Interviewer: A tyrosine sits on a strand of our target, a bacterial glucose-6-phosphate isomerase, next to a leucine. How does the starting minibinder meet it?

The target sequence is MAIDSGQLGYVKLNKSMIIAKLSKELKPVLMRGAKPEIKNPYYLIEENDQLIFVVSSGKNGSEFNKTLGYFSTYPGMQIYQCLYGQGIMVMQRNDFAGEAKEFKITTLNPGKQISVPAGWGMCIVNTGSNLLAVLRNSFLDERNIDPKPIIEKRGFAYYVVEKKGEIGFELNPNYSLHPQITTE

The starting binder is MEFSEKDLEQLAKVFAKNPDLHDRIVNSFIKRYNSTDDEDEKKEIALELAQFLKMFQKAMKLEEKKK

A model of the two together, with the target as the first chain:
């Protein structure tokens, strides 16, 4: 309660650095038959050469809400840190033909730090009941990310879904190969 | 916008003295977010929450570094 008001004023004034992603933008990567039910699935906040994802809770059908995802074409790894909420990060490595070769998941909870290797794709999945906030250590330079392989295959090799009140996975039929799900 | 090291140090002390404050502030943002159907209000609240979370992380890292 004794917060110095001057130290919080910055937070309330910087609206122009945010993009709200619309449900229509997410539809191309949702599980078949899922209807987009979340108006703003997530927000991108760019600040001081970093990016924050704020991901809404909820589901599109049985599929947990998620970011669109992208592959990094930058030759270094990218660092993410969960600031608030509960979820998982999906990471996938493809072969040159666009088939999935490795599929990894890791939990997201406050303080968790994750490194995504060069050339891997990722998306953020909100499996919690509140907003999920994840910091990326660099901004999204469109020259260094590629969402097309994910859009072309309608997602990653597996969709993350709620099954019987728990986190489950459904095969994405647009991939010919479904590598074993590993954890990190 | 950047907070100065002096400002972050002061904030870290406030949060240390008031251990429930972080959660109360975050819960307030989330309650506001869930209480409106106005998309512009939701966007503004998401921005404010994100900026608060980043400032808090910086303040805690600065306090860790000084130990």
């Amino acid at each position: 309660m004794a917060i110095d008001s001057g130290q919080l004023g910055y937070v309330k004034l910087n609206k122009s650095m945010i993009i709200a992603k619309l449900s229509k933008e997410l539809k191309p990567v949702l599980m078949r038959g899922a209807k987009p039910e979340i108006k703003n699935p997530y927000y991108l906040i760019e600040e001081n050469d970093q990016l924050i994802f704020v991901v809404s809770s909820g589901k599109n059908g049985s599929e947990f809400n998620k970011t669109l995802g992208y592959f990094s074409t930058y030759p270094g790894m990218q660092i993410y840190q969960c600031l608030y909420g509960q979820g998982i990060m999906v990471m996938q490595r493809n072969d040159f033909a666009g088939e999935a070769k490795e599929f990894k998941i890791t939990t997201l909870n406050p303080g968790k730090q994750i490194s995504v290797p060069a050339g891997w794709g990722m998306c953020i999945v909100n499996t919690g009941s509140n907003l999920l906030a994840v910091l990326r250590n660099s901004f999204l330079d469109e020259r260094n990310i590629d969402p097309k392989p994910i859009i072309e295959k309608r997602g990653f090799a597996y969709y993350v879904v709620e099954k019987k009140g728990e986190i489950g996975f459904e095969l994405n039929p647009n991939y010919s190969l479904h590598p074993q799900i590993t954890t990190e | 916008m950047e907070f100065s090291e002096k400002d972050l140090e002061q904030l870290a002390k406030v949060f240390a003295k008031n251990p429930d404050l972080h959660d109360r502030i975050v819960n307030s943002f989330i309650k506001r977010y869930n209480s409106t159907d106005d998309e512009d209000e939701k966007k503004e609240i998401a921005l404010e929450l994100a900026q608060f979370l980043k400032m808090f992380q910086k303040a805690m890292k600065l306090e860790e570094k000084k130990k």

Designer: That is the target's Tyr84, and binder residues Val26, Ile30 and Leu53 gather around it. The binder's second and third helices lie across strands that also carry the target's Tyr43, Ile45 and Ile52. Every structure and effect we discuss comes from a computer prediction, with nothing measured. Each variant is compared with the reference, the best design up to that point.

Interviewer: What happens with p.Glu39Gln, p.Glu44Leu, p.Ala46Ser and p.Glu48Gln, all in the binder's third helix?

Designer: Together they are expected to hurt badly. In the reference, binder Glu39 hydrogen-bonds to target Asn40 and binder Ala46 rests on target Tyr43, while the other two contribute little contact. The variant has no reliable placement on the target, so the cause stays open.

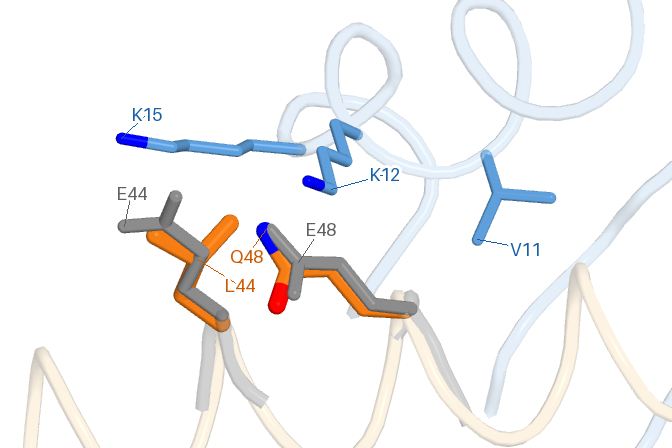
Changes p.Glu44Leu and p.Glu48Gln are overlaid on the reference pose near target Val11, Lys12 and Lys15, with old side chains gray, new ones orange and target residues blue. The close-ups each come from a single predicted structure, whose polar contacts are dashed; the discussion ignores those that don't recur across predictions.

Interviewer: And p.Tyr33Phe, in the second helix?

Designer: It is expected to make no real difference, so the reference stands. Removing the hydroxyl costs hydrogen bonds to target Tyr43 and Ser56, and the pose shifts, but the ring still lies against target Tyr43 and Leu131. The ring seems to matter more than its hydroxyl.

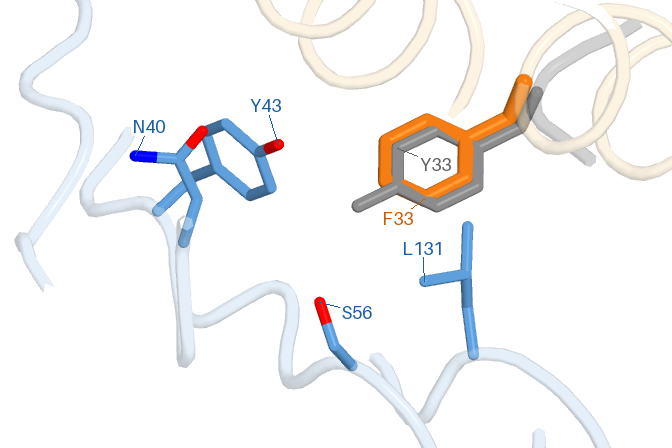
Change p.Tyr33Phe is shown with target Tyr43, Ser56 and Leu131.

Interviewer: What about p.Lys54Leu, in the third helix?

Designer: This is expected to help, and it becomes the reference. The lysine makes a salt bridge with target Glu47, hydrogen-bonds to its backbone and to target Gln50, and touches target Ile52. Leucine gives up the polar bonds and packs against target Glu47, Ile52 and Leu135. Covering that greasy patch probably repays more than a salt bridge that must compete with water.

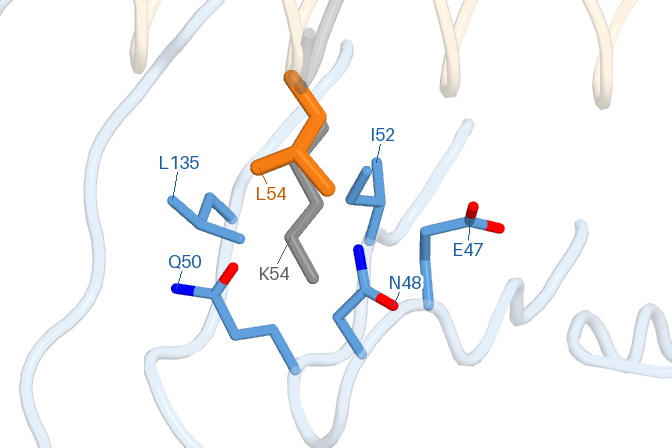
Change p.Lys54Leu is shown with target Glu47, Gln50, Ile52 and Leu135.

Interviewer: How does p.Tyr33Arg fare?

Designer: It is expected to hurt severely. The model no longer settles on a pose. A flexible, charged side chain is presumably a poor substitute for a ring lying against target Tyr43 and Leu131.

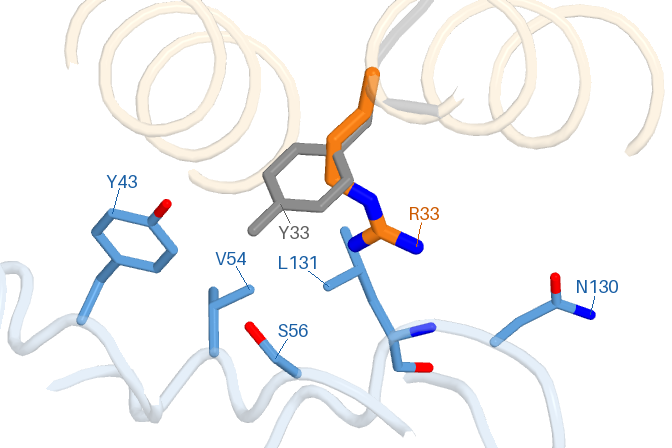
Change p.Tyr33Arg is overlaid on the reference pose near target Tyr43, Ser56 and Leu131.

Interviewer: And p.Val26Trp, in the second helix?

Designer: That change is expected to hurt. Tryptophan keeps valine's contact with target Tyr84 and reaches target Leu131, while binder His22 and Asp23 also engage that tyrosine. But binder Ile30 loses its hold on it, suggesting that the large ring displaces a useful neighbour.

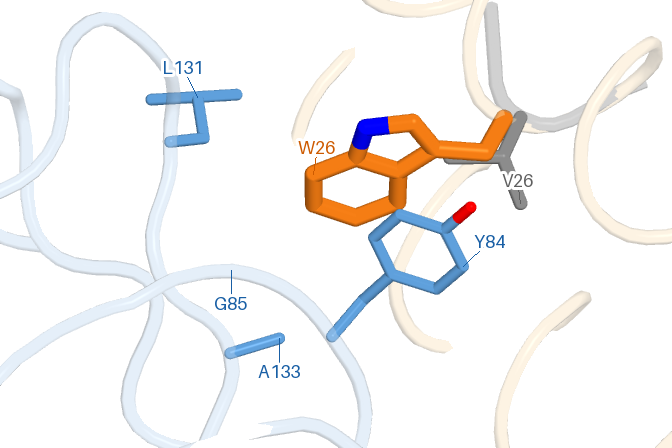
Change p.Val26Trp is shown with target Tyr84 and Leu131.

Interviewer: What comes of combining p.Ile30Leu, p.Tyr33Phe, p.Leu49Phe and p.Gln57Phe?

Designer: The set is expected to help, and all four enter the reference. Binder Leu30 keeps isoleucine's contacts with target Tyr84, Asn130 and Leu131, and binder Phe33 again keeps the ring contacts without the hydrogen bonds. Where binder Leu49 only grazes target Leu131, phenylalanine packs against it and target Val54 and Tyr84. Binder Phe57 trades a hydrogen bond to target Gln81 for packing on target Gln81, Leu83 and Leu135. Binder Glu39 loses its bond to target Asn40. Broader nonpolar coverage is a plausible explanation, though no single change can take the credit.

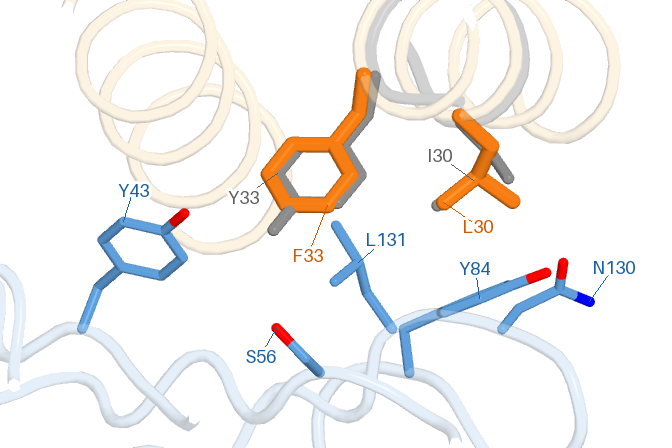
Changes p.Tyr33Phe and p.Ile30Leu are shown with target Tyr43, Tyr84, Asn130 and Leu131.

Interviewer: How about p.Met1Phe at the binder's tip, with p.Lys42Glu, p.Ala50Gly and p.Leu53Ile in the third helix?

Designer: These are expected to hurt. Binder Phe1 gains contact with target Asn14, Glu47 and Asn48, and binder Glu42 hydrogen-bonds to target Asn40 and Tyr43. Binder Ile53 keeps leucine's partners. However, binder Gly50 loosens the contact with target Ile45 and Ile52, and binder Phe57 leaves target Leu135. Which change is responsible is unclear.

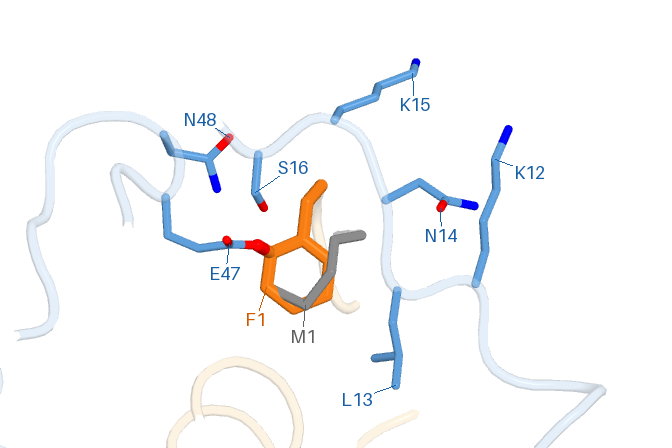
Change p.Met1Phe is shown near target Asn14, Glu47 and Asn48, with the old binder overlaid on the new pose.

Interviewer: And p.Phe33His, p.Leu47Ala, p.Ala50Met and p.Leu53Met?

Designer: This variant is expected to hurt a great deal, and it has no dependable pose. All four replace packing residues. Histidine makes the ring more polar, alanine shortens the side chain that covers target Ile18 and Ile45, and binder Met50 may crowd target Ile45 and Ile52. Any of these could contribute.

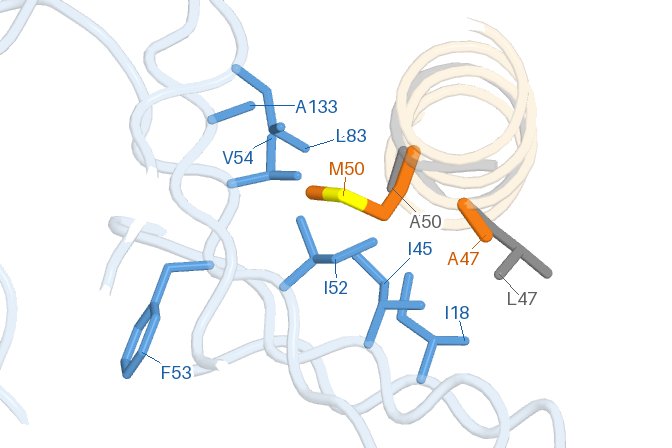
Changes p.Ala50Met and p.Leu47Ala are overlaid on the reference pose near target Ile18, Ile45 and Ile52.

Interviewer: Does p.Glu2Lys, in the binder's opening loop, matter?

Designer: It is expected to be neutral, and the reference stays. Either side chain merely brushes target Asn48, so the reversed charge has little to act on.

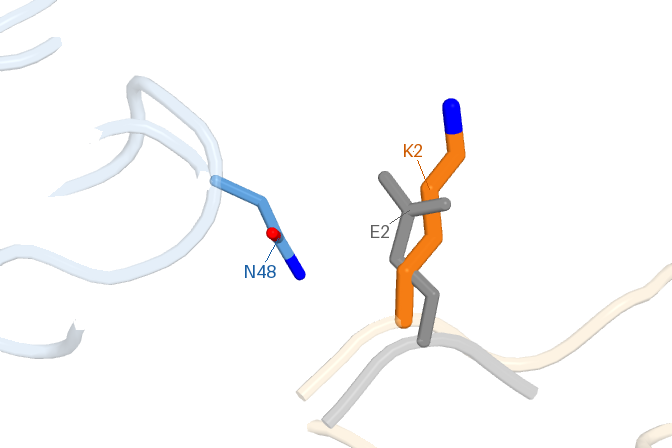
Change p.Glu2Lys is shown with target Asn48.

Interviewer: What of p.Met1Asn, p.Glu39Asp, p.Lys42Tyr and p.Lys43Leu?

Designer: The combination is expected to hurt. Binder Asp39 forms a salt bridge with target Lys39, and binder Leu43 keeps lysine's contacts with target Ile18 and Ala20 while adding target Tyr43. Binder Asn1 and Tyr42 touch little or nothing. These apparent gains leave the result unexplained.

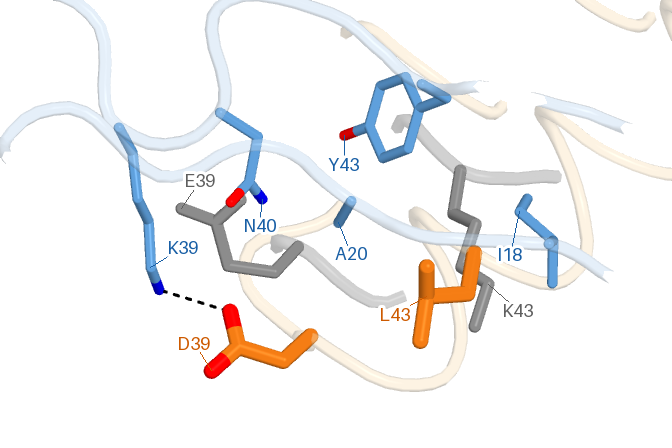
Changes p.Lys43Leu and p.Glu39Asp are shown with target Ile18, Ala20, Lys39 and Tyr43.

Interviewer: And p.Ala50Gly alone?

Designer: No appreciable effect is expected, so alanine remains. Without the methyl group, contact with target Ile45 and Ile52 becomes faint, yet that seems affordable. Glycine by itself therefore probably does not explain the earlier setback that includes it.

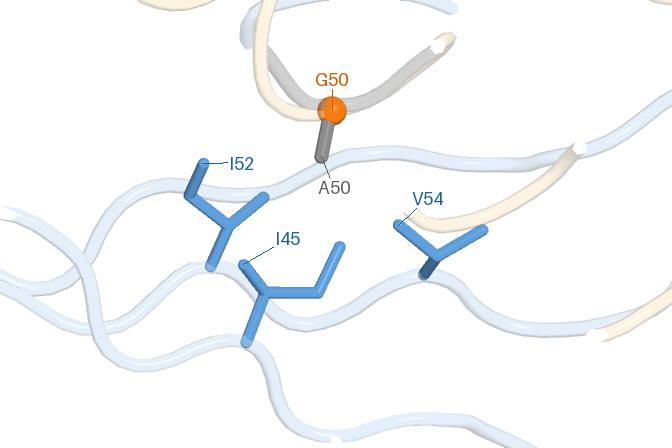
Change p.Ala50Gly is shown with target Ile45, Ile52 and Val54.

Interviewer: What happens with p.Phe33Leu, p.Glu39Leu, p.Ala46Tyr and p.Leu53Met?

Designer: They are expected to hurt heavily. Binder Leu33 loses target Tyr43 and scarcely reaches target Leu131, while binder Tyr46 spreads from target Tyr43 to Val54 and Leu131. Binder Leu39 makes only glancing contacts, and binder Met53 keeps leucine's. Binder Leu30 lets go of target Tyr84 and Asn130, and binder Phe49 of target Val54. The smaller residue at 33 and the larger one at 46 may both disturb the fit.

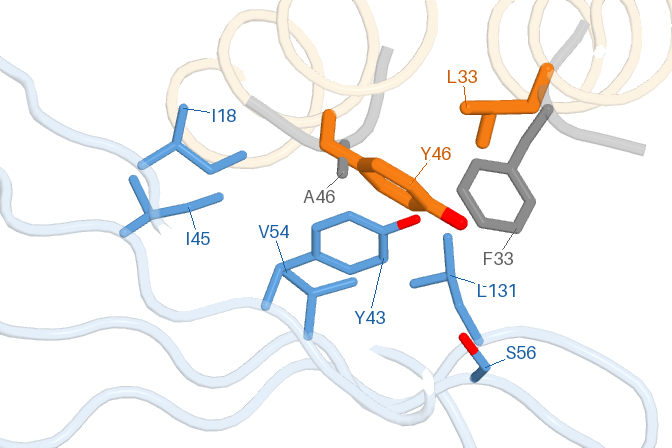
Changes p.Ala46Tyr and p.Phe33Leu are shown with target Tyr43, Val54 and Leu131.

Interviewer: And p.Glu2Gln, p.Phe33Leu, p.Lys42Met and p.Gln51Lys?

Designer: This group is also expected to hurt substantially. Binder Gln2 and Met42 stay marginal, and binder Lys51 now leans on target Glu47. Binder Leu33 holds target Leu131 but again misses Tyr43, and binder Leu30 again leaves target Tyr84. The repetition casts suspicion on losing the ring, although leucine is not tested alone there.

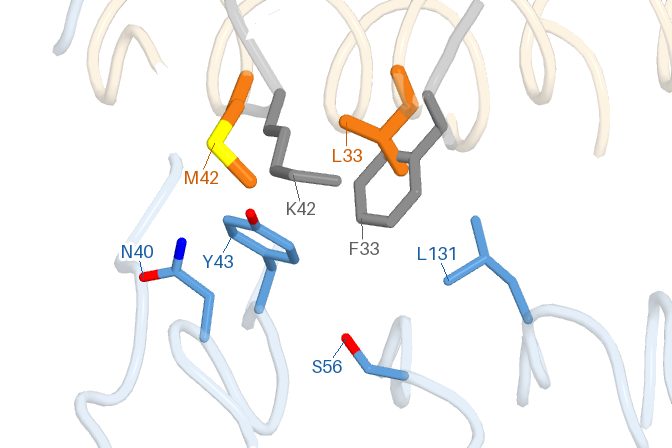
Changes p.Phe33Leu and p.Lys42Met are shown with target Asn40, Tyr43 and Leu131.

Interviewer: What does p.Ala46Met do?

Designer: On its own, it is expected to hurt greatly. Alanine touches just target Tyr43, whereas methionine also reaches target Ile18, Val54 and Leu131. The pose shifts, and binder Leu30, Phe33 and Leu47 lose target Asn130, Leu131 and Ile45, respectively. The longer side chain seems to act as a wedge, gaining contacts at its neighbours' expense.

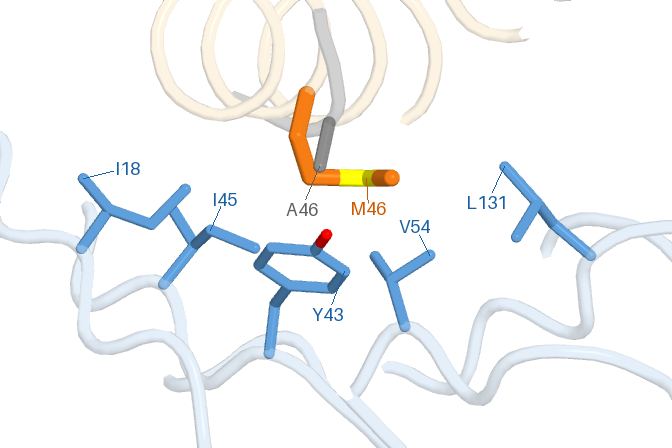
Change p.Ala46Met is shown with target Ile18, Tyr43, Val54 and Leu131.

Interviewer: And p.Glu9Leu, in the first helix?

Designer: It is expected to leave things much as they are, and it is not kept. Neither residue makes lasting contact with the target, so the added nonpolar surface has no partner there.

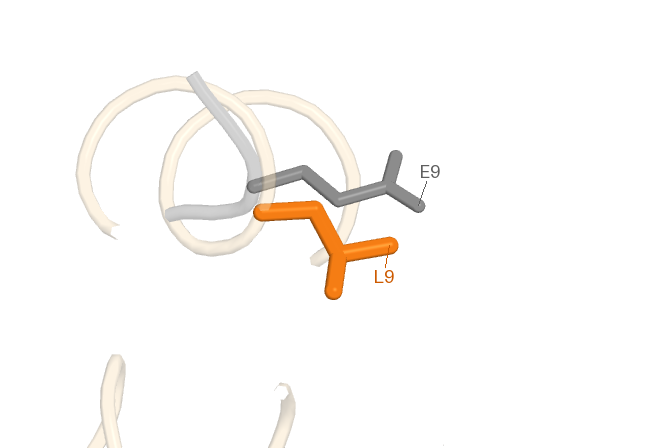
Change p.Glu9Leu is shown with no target residue near enough to draw.

Interviewer: How do p.Val26Ala, p.Glu39Ile, p.Gln51Glu and p.Lys58Val fare?

Designer: As a set, they are expected to hurt. Binder Ala26 still touches target Tyr84, but binder Ile39 loses target Lys39 and binder Val58 has no steady partner. Binder Glu51 meets target Leu13 and brings a negative charge near target Glu47. The pose moves, separating binder Phe49, Ala50 and Leu54 from target Val54, Ile45 and Glu47, respectively. Charge repulsion is one possible cause.

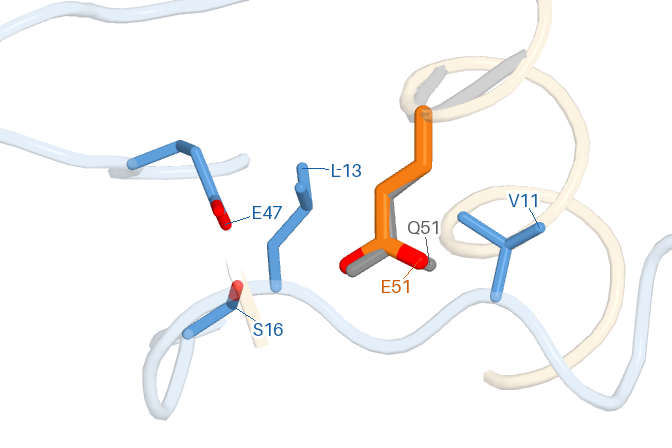
Change p.Gln51Glu is shown near target Leu13, Ser16 and Glu47, with the old binder overlaid on the new pose.

Interviewer: What about p.Lys65Arg, near the binder's end?

Designer: It is expected to have essentially no effect, so lysine stays. Both side chains are positive, and neither holds a contact with the target.

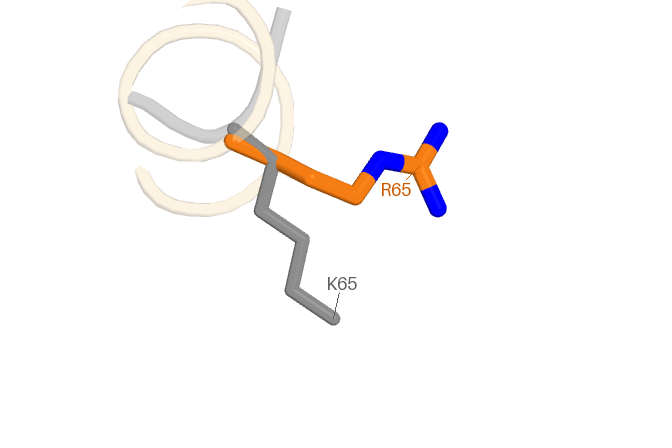
Change p.Lys65Arg is shown with the old binder overlaid on the new pose and no target residue in range.

Interviewer: Which design comes out best overall?

Designer: The one carrying p.Lys54Leu together with p.Ile30Leu, p.Tyr33Phe, p.Leu49Phe and p.Gln57Phe. It is predicted to be far better than the start, with a confidently modelled interface.

Its sequence is MEFSEKDLEQLAKVFAKNPDLHDRIVNSFLKRFNSTDDEDEKKEIALEFAQFLLMFFKAMKLEEKKK

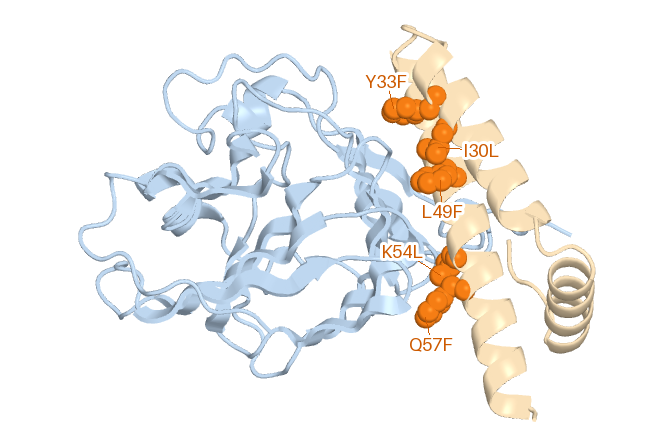
The whole final complex is shown with the target pale blue, the binder pale orange and side chains that differ from the start as orange spheres.

Interviewer: So what does this target want from a binder?

Designer: The predictions favor well-fitted nonpolar packing across its strands. Binder Val26, Leu30, Phe49 and Leu53 surround target Tyr84. Binder Leu54 and Phe57 cover the patch formed by target Ile52, Leu83 and Leu135, and binder Leu47 covers target Ile18 and Ile45. Of these, Leu54 has support from a single change, while Leu30, Phe49 and Phe57 have it only as a group. Binder position 33 does best with phenylalanine or tyrosine against target Tyr43 and Leu131. Alanine suits binder position 46, and either alanine or glycine suits 50.

The predictions argue against arginine at binder position 33, tryptophan at 26 and bulk at 46, and less firmly against leucine at 33 or an acid facing target Glu47. Single changes away from the interface offer little, and an added contact is a poor bargain when it dislodges the packing around it.